Interviewer: The target is a putative addiction module antidote protein from Chlamydiota, and its sequence here may be one domain of the whole.
Target sequence: MTKKHRKFTQLLDEYLKDEQFAADFLSQALEEEDFSTFLLSLKDIIRVHGSVKSVAEKAHISRSTIYNLFSENSNPELKTILTLLHAIGYELRVTKKTEAAA
Starting nanobody, numbered straight along the chain: EVQLVESGGGLVQTGDSLRLSCAASGSVSSKQIRAWFRQAPGKQRELVARVNGSGITKYADFAKVRFTISRDTAKQTVYLQMSSLRPEDTAVYYCAVLKGREFYWGQGTQVTVSS

Structure prediction before any mutation:
Amino acid sequence: MTKKHRKFTQLLDEYLKDEQFAADFLSQALEEEDFSTFLLSLKDIIRVHGSVKSVAEKAHISRSTIYNLFSENSNPELKTILTLLHAIGYELRVTKKTEAAA
Amino acid sequence: EVQLVESGGGLVQTGDSLRLSCAASGSVSSKQIRAWFRQAPGKQRELVARVNGSGITKYADFAKVRFTISRDTAKQTVYLQMSSLRPEDTAVYYCAVLKGREFYWGQGTQVTVSS
Repeated sequence: MTKKHRKFTQLLDEYLKDEQFAADFLSQALEEEDFSTFLLSLKDIIRVHGSVKSVAEKAHISRSTIYNLFSENSNPELKTILTLLHAIGYELRVTKKTEAAA
Repeated sequence: EVQLVESGGGLVQTGDSLRLSCAASGSVSSKQIRAWFRQAPGKQRELVARVNGSGITKYADFAKVRFTISRDTAKQTVYLQMSSLRPEDTAVYYCAVLKGREFYWGQGTQVTVSS
């Protein structure tokens, strides 16, 4: 890594408050097939858009269930992920890949 | 490791155009969001424009009309075409890639717009 890490404002956290940016951020993790990053990113978005308590209430799941989703080596069910996304105002869409000339 | 190299900055006059380039190398992919940010003296770094892995672009309000972000995925290079430049656009312009959960930055290129 050639660039230096510096103490800046929590820039990512500030941009995650922008809902369109948050959607692109989650989509990138899925497109890269990086599920760990997707889950950590979802955790970040839940934190900046609300509280674990409020999201748990909307999703009708326990707070401990949400907490355990973001633990190391978690592999939550797709239904749980969709429920959480809907609770914070996001959705997943399936599209056909268009990069046939790889 | 991620390496970003900006180029194309300089001193120009109000109304001029300028094209910035940013070549990315190392552990980057075409799926990653690329962005241009800028930082004027005494101000916080602010988003100018971004493009995602599908080529969809988004702009800050001040940039929507005058600036265009584009990318050449084969070269892992992004561009910022700036037109109708104003003294308020004077800043260091940074190229960024969002990898994982962190922004990675280039060294920045100075753009100075004189009246």
Every structure and binding outcome we discuss is computed by a structure prediction model, not measured. The first mutant combines p.Leu98Tyr and p.Tyr104Ser, both in CDR3. How does it compare with the reference?

Designer: It is expected to be a weaker binder. In the reference, the binder's Leu98 lies against the target's Phe21 and Phe25, and its backbone hydrogen-bonds to the target's Gln28. Tyr98 keeps the backbone bond and Phe25 but loses Phe21, and the whole pose shifts. Tyr104 only grazes the target's Lys3, and Ser104 has no steady contact. A likely reason is that tyrosine brings bulk and a polar hydroxyl to a spot that suits a compact, greasy side chain.

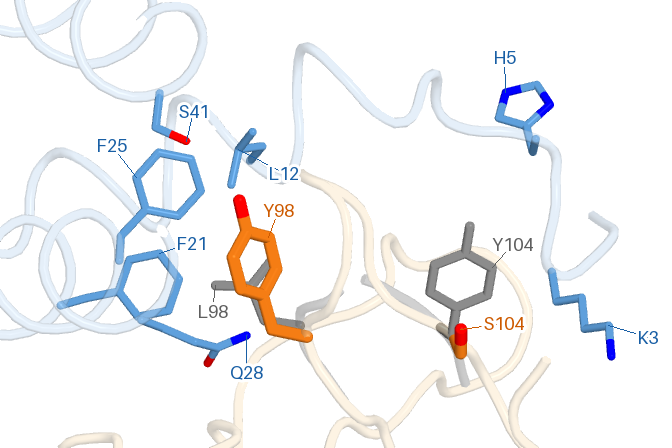
Close-up of p.Leu98Tyr and p.Tyr104Ser (old side chains gray, new ones orange) beside target residues in blue, including Phe21, Phe25 and Gln28. Each close-up shows one of several predicted models, with close polar atoms joined by dashes; the text follows the consensus of the predictions, so the two can differ.

Interviewer: The next mutant pairs p.Gln32Tyr in CDR1 with p.Leu98Ser in CDR3. What happens?

Designer: Predicted affinity is much lower. Gln32 of the binder normally rests on the target's Gln28 and hydrogen-bonds to its Glu32, while Leu98 covers Phe21 and Phe25. With both replaced, the model no longer settles on a trustworthy pose, so new contacts can't be read. Serine is small and polar, which probably leaves the two target phenylalanines poorly covered, though Tyr32 may share the blame.

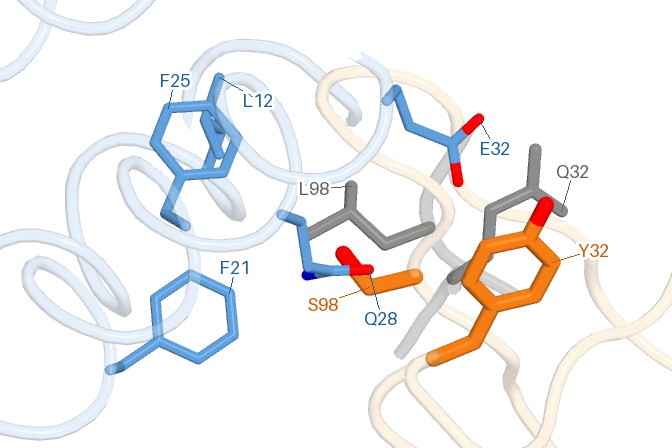
Close-up of p.Gln32Tyr and p.Leu98Ser near the target's Phe21, Phe25, Gln28 and Glu32.

Interviewer: What about p.Gln32Asn in CDR1 together with p.Gly100Ser in CDR3?

Designer: Predicted binding is essentially unchanged, so the reference stays as it is. Asn32 retains the hydrogen bond to the target's Glu32 but gives up the contact with Gln28, as might be expected from a shorter amide side chain. Gly100 only skims the target's Phe25 and Thr37, and Ser100 makes no lasting contact. Elsewhere, the binder's Trp105 gains the target's Phe8, while Val2 loses a backbone hydrogen bond to Thr2.

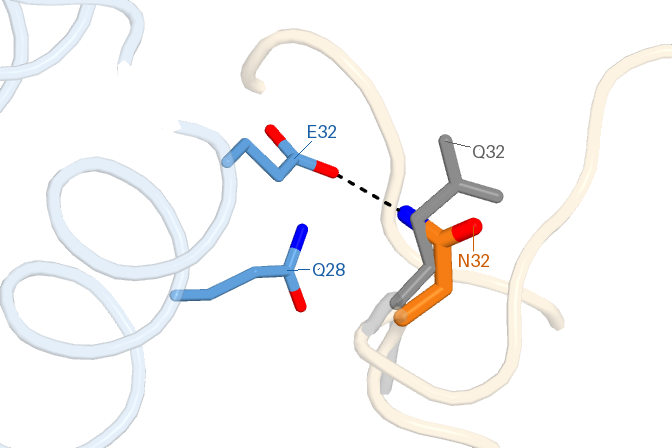
Close-up of p.Gln32Asn near the target's Gln28 and Glu32.

Interviewer: Now two neighbors in CDR3: p.Phe103Glu and p.Tyr104Phe.

Designer: This mutant is predicted to diminish binding severely. Phe103 of the binder sits against the target's Leu11 and Phe21. Once it is glutamate, no reliable pose emerges, and the fate of either new side chain is unclear. The probable problem is a negative charge placed where the target offers greasy surface. Tyr104 has little contact to lose.

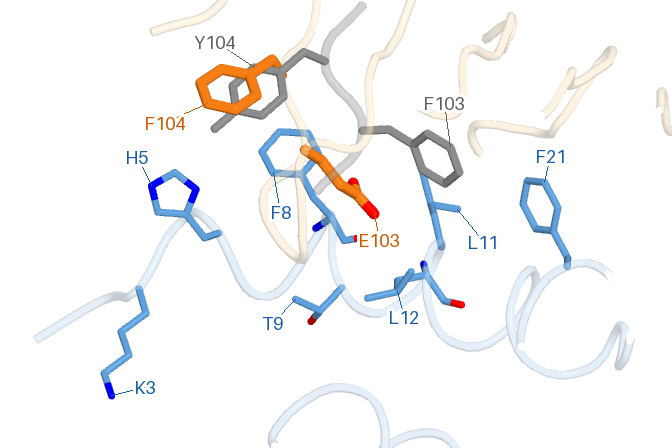
Close-up of p.Phe103Glu and p.Tyr104Phe near target residues including Phe8, Leu11 and Phe21.

Interviewer: Turning to charged positions, the next mutant carries p.Lys31Arg in CDR1 and p.Arg50Asn in CDR2.

Designer: Predicted binding is weaker. Arg31 looks fine by itself: it stays against the target's Glu31 and adds a salt bridge to it. At position 50, however, arginine's salt bridge with the target's Asp24 disappears, and Asn50 merely brushes Phe21. Losing that positive charge opposite Asp24 is the likelier cause, although the two mutations are not separated here. New contacts from the binder's Arg101 to the target's Leu12 and Ser41 do not compensate.

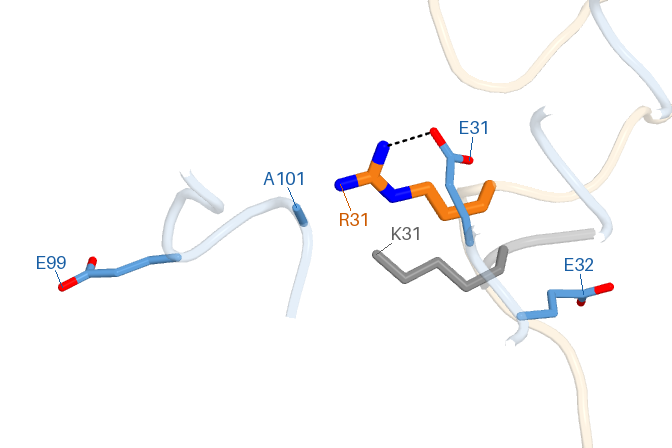
Close-up of p.Lys31Arg near the target's Glu31 and Glu32.

Interviewer: And p.Arg101Tyr with p.Tyr104Asp, both in CDR3?

Designer: Predicted affinity drops sharply, even though Tyr101 appears busy. Arg101 contacts the target's Phe25, Thr37 and Leu40 and forms a salt bridge with Asp44. Tyr101 touches more residues and hydrogen-bonds to Asp44 and to the backbone of Leu40 and Ser41, but it cannot supply the positive charge. The pose also shifts: the binder's Arg50 swaps the target's Asp24 for Asp18, and Phe103 leaves Leu11. Asp104 has no steady contact. The lost charge pairing at Asp44 may matter more than the added contacts.

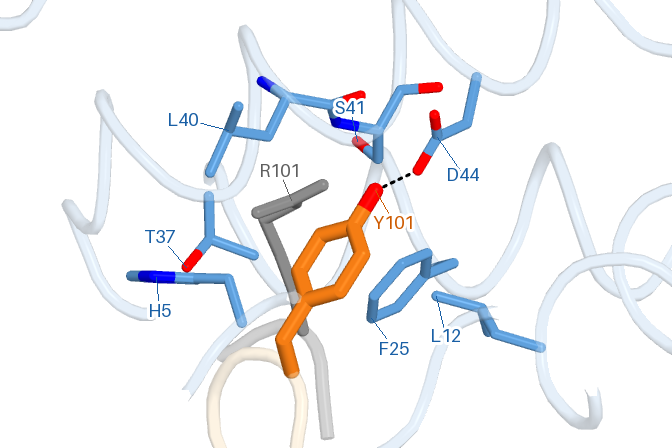
Close-up of p.Arg101Tyr near target residues including Phe25, Leu40, Ser41 and Asp44.

Interviewer: Next come p.Leu98Thr and p.Lys99Asn, side by side in CDR3.

Designer: This one is expected to be a far weaker binder. Leu98 provides the greasy contact with the target's Phe21 and Phe25, whereas Lys99 only grazes Gln28. The mutant yields no dependable pose, so its contacts can't be compared. Threonine is smaller and more polar than leucine, which plausibly weakens the grip on those phenylalanines.

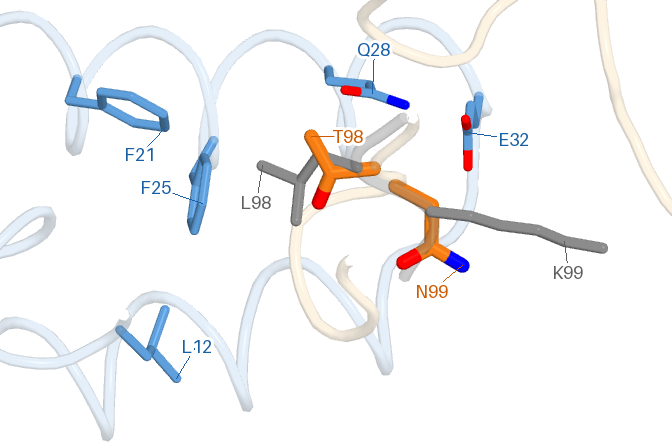
Close-up of p.Leu98Thr and p.Lys99Asn near the target's Phe21, Phe25, Gln28 and Glu32.

Interviewer: Suppose both arginines change: p.Arg50Ser in CDR2 and p.Arg101Phe in CDR3.

Designer: Predicted binding is weaker. Ser50 loses the salt bridge with the target's Asp24 and just skims Phe21. Phe101 spreads over the target's Leu12, Phe25, Thr37, Leu40 and Ser41, but the salt bridge with Asp44 is gone. The binder's Lys58 picks up a new one with the target's Asp18. Two lost positive charges facing acidic residues offer a reasonable explanation, with no way to apportion it.

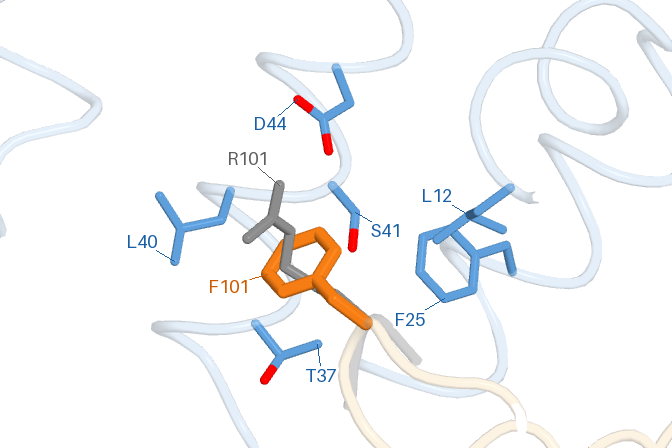
Close-up of p.Arg101Phe near target residues including Phe25, Thr37, Leu40 and Asp44.

Interviewer: What if CDR3 takes two tyrosines, p.Leu98Tyr and p.Arg101Tyr?

Designer: That mutant is predicted to diminish binding. Here Tyr98 keeps everything Leu98 had: the target's Phe21 and Phe25, plus the backbone bond to Gln28. Tyr101 hydrogen-bonds to Asp44 but no longer reaches Phe25 or Thr37. The binder's Arg50 and Lys58 both gain salt bridges with the target's Asp18, without rescuing the prediction. An uncharged tyrosine is probably a poor stand-in for arginine beside Asp44.

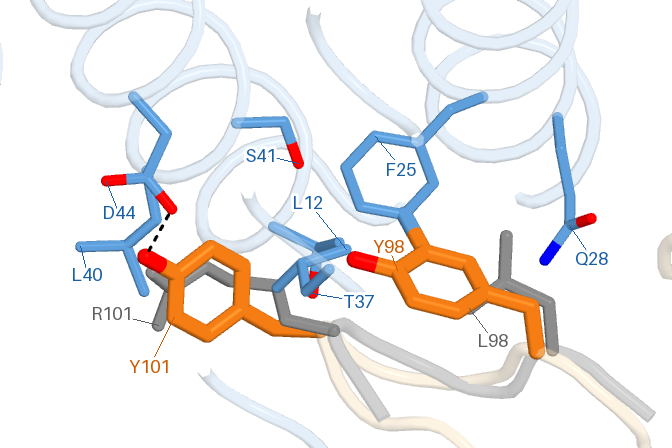
Close-up of p.Leu98Tyr and p.Arg101Tyr near target residues including Phe25, Gln28, Leu40 and Asp44.

Interviewer: Histidine is next at that site: p.Leu98His, with p.Glu102Gly also in CDR3.

Designer: Predicted affinity is far lower. His98 keeps the backbone bond to the target's Gln28 and adds a side-chain hydrogen bond to the same residue, yet it loses Phe21. The pose moves, and the binder's Phe103 comes away from the target's Leu11. Glu102 only brushes His5, a contact Gly102 drops. One more hydrogen bond seems a poor trade for greasy contact.

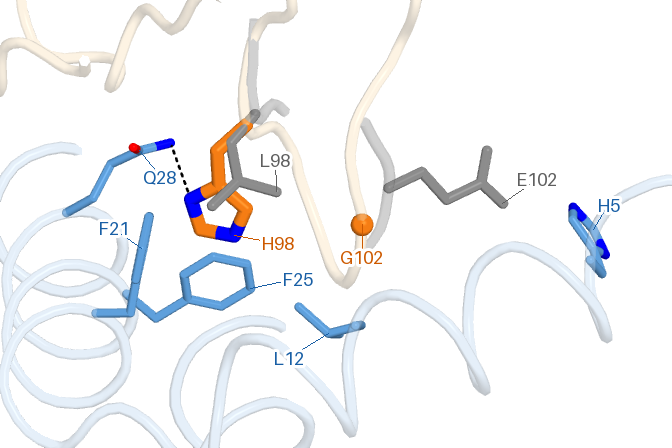
Close-up of p.Leu98His and p.Glu102Gly near the target's His5, Leu12, Phe21, Phe25 and Gln28.

Interviewer: How about p.Lys31His in CDR1 and p.Gly100Trp in CDR3?

Designer: Predicted binding is weaker, and the contacts don't explain why. Lys31 lies against the target's Glu31. His31 covers both Glu31 and Glu32 and hydrogen-bonds to Glu32, which looks like an improvement. Trp100 is much larger than glycine but only skims Glu32, Asp34 and Thr37.

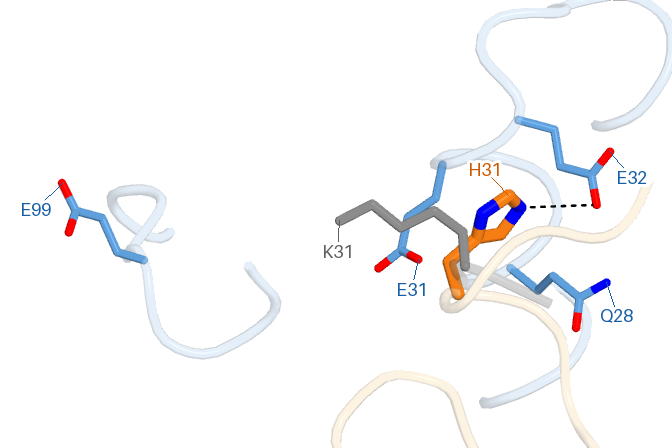
Close-up of p.Lys31His near the target's Gln28, Glu31 and Glu32.

Interviewer: The next mutant joins p.Ser29Lys in CDR1 to p.Leu98Tyr in CDR3.

Designer: It is expected to be a weaker binder. Ser29 hydrogen-bonds to the target's Glu32, while Lys29 only grazes it, despite having the opposite charge. Tyr98 keeps Phe25 and the backbone bond to Gln28 but gives up Phe21. Again the binder's Arg50 and Lys58 gain salt bridges with the target's Asp18, and again the prediction falls. Tyrosine's extra bulk and polarity at position 98 remain a plausible cause.

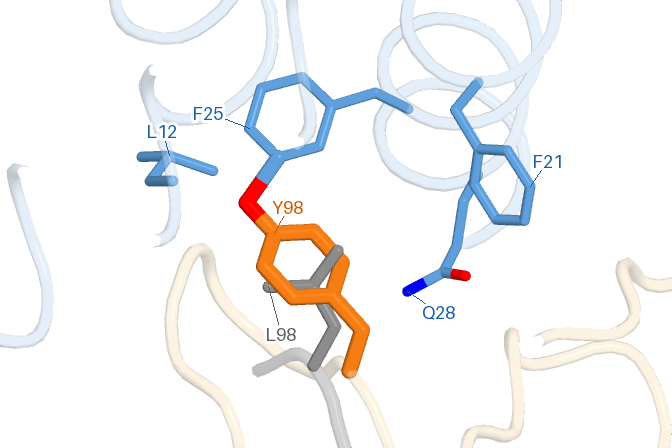
Close-up of p.Leu98Tyr near the target's Leu12, Phe21, Phe25 and Gln28.

Interviewer: And p.Arg101Val with p.Glu102Asp in CDR3?

Designer: Predicted affinity decreases. Val101 holds on to the target's Phe25 alone, losing Thr37, Leu40 and the salt bridge with Asp44. Asp102 gains contact with the target's Lys7, and the binder's Trp105 gains Phe8, but Phe103 loses Leu11. Valine is too short and uncharged to replace arginine's reach and charge, which probably accounts for much of the drop.

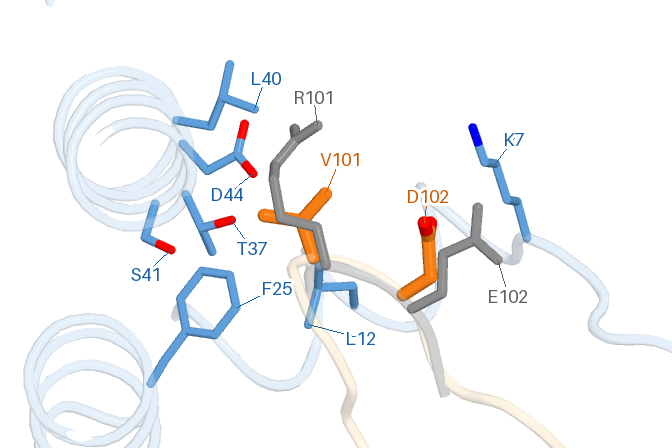
Close-up of p.Arg101Val and p.Glu102Asp near target residues including Lys7, Phe25, Leu40 and Asp44.

Interviewer: Now p.Ile33Met in CDR1 and p.Lys58His in CDR2.

Designer: This mutant is predicted to boost binding, and it becomes the new reference. Ile33 touches the target's Asp24; Met33 turns to Phe21 instead, keeping its backbone bond to Gln28. His58 only brushes Asp18, much as Lys58 only brushed Gln20. The binder's Leu98 loses Phe21, and Val2 loses its bond to Thr2. Methionine's flexible, greasy side chain may suit Phe21 better than an acidic neighbor, but His58 could also contribute.

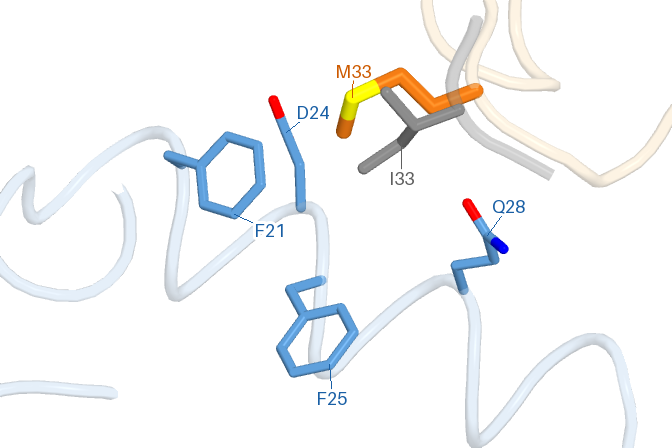
Close-up of p.Ile33Met near the target's Phe21, Asp24, Phe25 and Gln28.

Interviewer: With Met33 and His58 in place, what do p.Leu98Ile and p.Phe103Tyr do in CDR3?

Designer: Predicted binding is weaker than the new reference. Ile98 reproduces leucine's contacts with the target's Phe25 and Gln28. Phe103 now rests on Phe8, Leu11, Leu12 and Phe21, but Tyr103 makes only glancing contacts, and the binder's Arg101 loses Phe25. The added hydroxyl is probably unwelcome in such greasy surroundings, though isoleucine's different shape can't be ruled out.

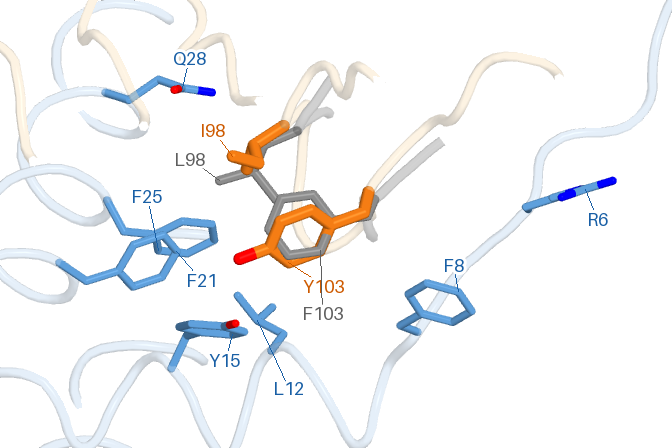
Close-up of p.Leu98Ile and p.Phe103Tyr near target residues including Phe8, Leu12, Phe21 and Phe25.

Interviewer: Does a lysine serve at position 101? The mutant is p.Lys99Gly plus p.Arg101Lys.

Designer: Predicted affinity is lower. Lys101 preserves the salt bridge with the target's Asp44 and the contact with Leu40, but loses Phe25 and Thr37. Gly99 still grazes Gln28, as Lys99 did, while the binder's Gln32 loses its hydrogen bond to Glu32. Charge alone seems insufficient; arginine's larger head group may be needed to cover the neighboring residues too.

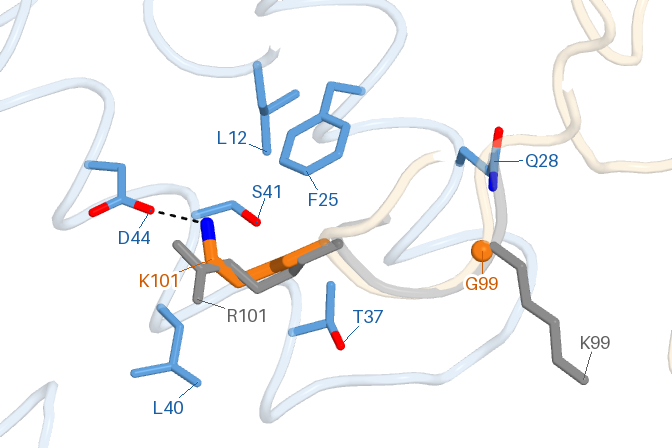
Close-up of p.Lys99Gly and p.Arg101Lys near target residues including Phe25, Thr37, Leu40 and Asp44.

Interviewer: Next, two aspartates: p.Ser54Asp in CDR2 and p.Gly100Asp in CDR3.

Designer: Predicted binding is stronger, and both mutations join the reference. The direct contacts don't explain it: Asp54 sits near the target's Glu31 and Asp100 near Asp34, both pairs of like charge. Elsewhere, the binder's Asn52 gains contact and a hydrogen bond with the target's Asp24, and His58 settles against Gln20. Those gains may outweigh the repulsion, but neither aspartate can be credited separately.

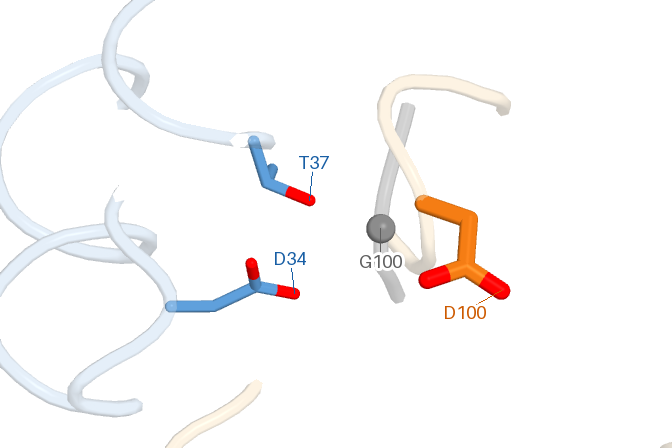
Close-up of p.Gly100Asp near the target's Asp34 and Thr37.

Interviewer: Which design is the best overall, then?

Designer: This last one, carrying p.Ile33Met, p.Ser54Asp, p.Lys58His and p.Gly100Asp. It is predicted to bind far more strongly than the starting nanobody, in a confidently modelled pose.
Final design: EVQLVESGGGLVQTGDSLRLSCAASGSVSSKQMRAWFRQAPGKQRELVARVNGDGITHYADFAKVRFTISRDTAKQTVYLQMSSLRPEDTAVYYCAVLKDREFYWGQGTQVTVSS

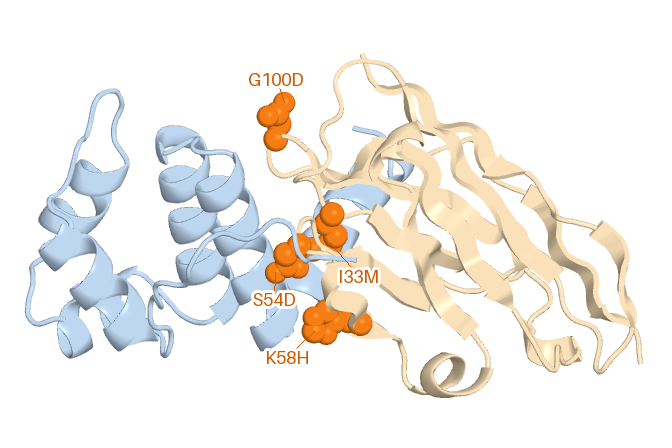
The whole final complex, with the target pale blue, the binder pale orange and the side chains that differ from the start shown as orange spheres.

Interviewer: So what does this target want from a binder?

Designer: The predictions favor a greasy core ringed by well-placed positive charge. At position 98, keep leucine against the target's Phe25: tyrosine, serine, threonine, histidine and isoleucine all come out weaker, though always alongside a second mutation. At 103, keep phenylalanine for the target's Leu12 and Phe21; glutamate and tyrosine both accompany losses. Methionine at 33 looks favorable against Phe21, with the caveat that it arrives with His58.

Arginine is favored at 50, facing the target's Asp24, and at 101, where it combines a salt bridge to Asp44 with cover over Phe25, Thr37 and Leu40. Asparagine or serine at 50, and tyrosine, phenylalanine, valine or lysine at 101, all appear in weaker mutants. At 32, a side chain that can hydrogen-bond to the target's Glu32 seems enough, since asparagine roughly matches glutamine.

Avoid polar or charged replacements in the greasy core, and don't judge a mutation by its number of contacts: Tyr101 gains several in one mutant and still fares badly. Nor does every lost contact matter, as Val2's bond to Thr2 is gone in an improved design. Treat Asp54 and Asp100 as a pair that helps in the predictions for reasons not fully visible, not as a general case for placing acid beside acid.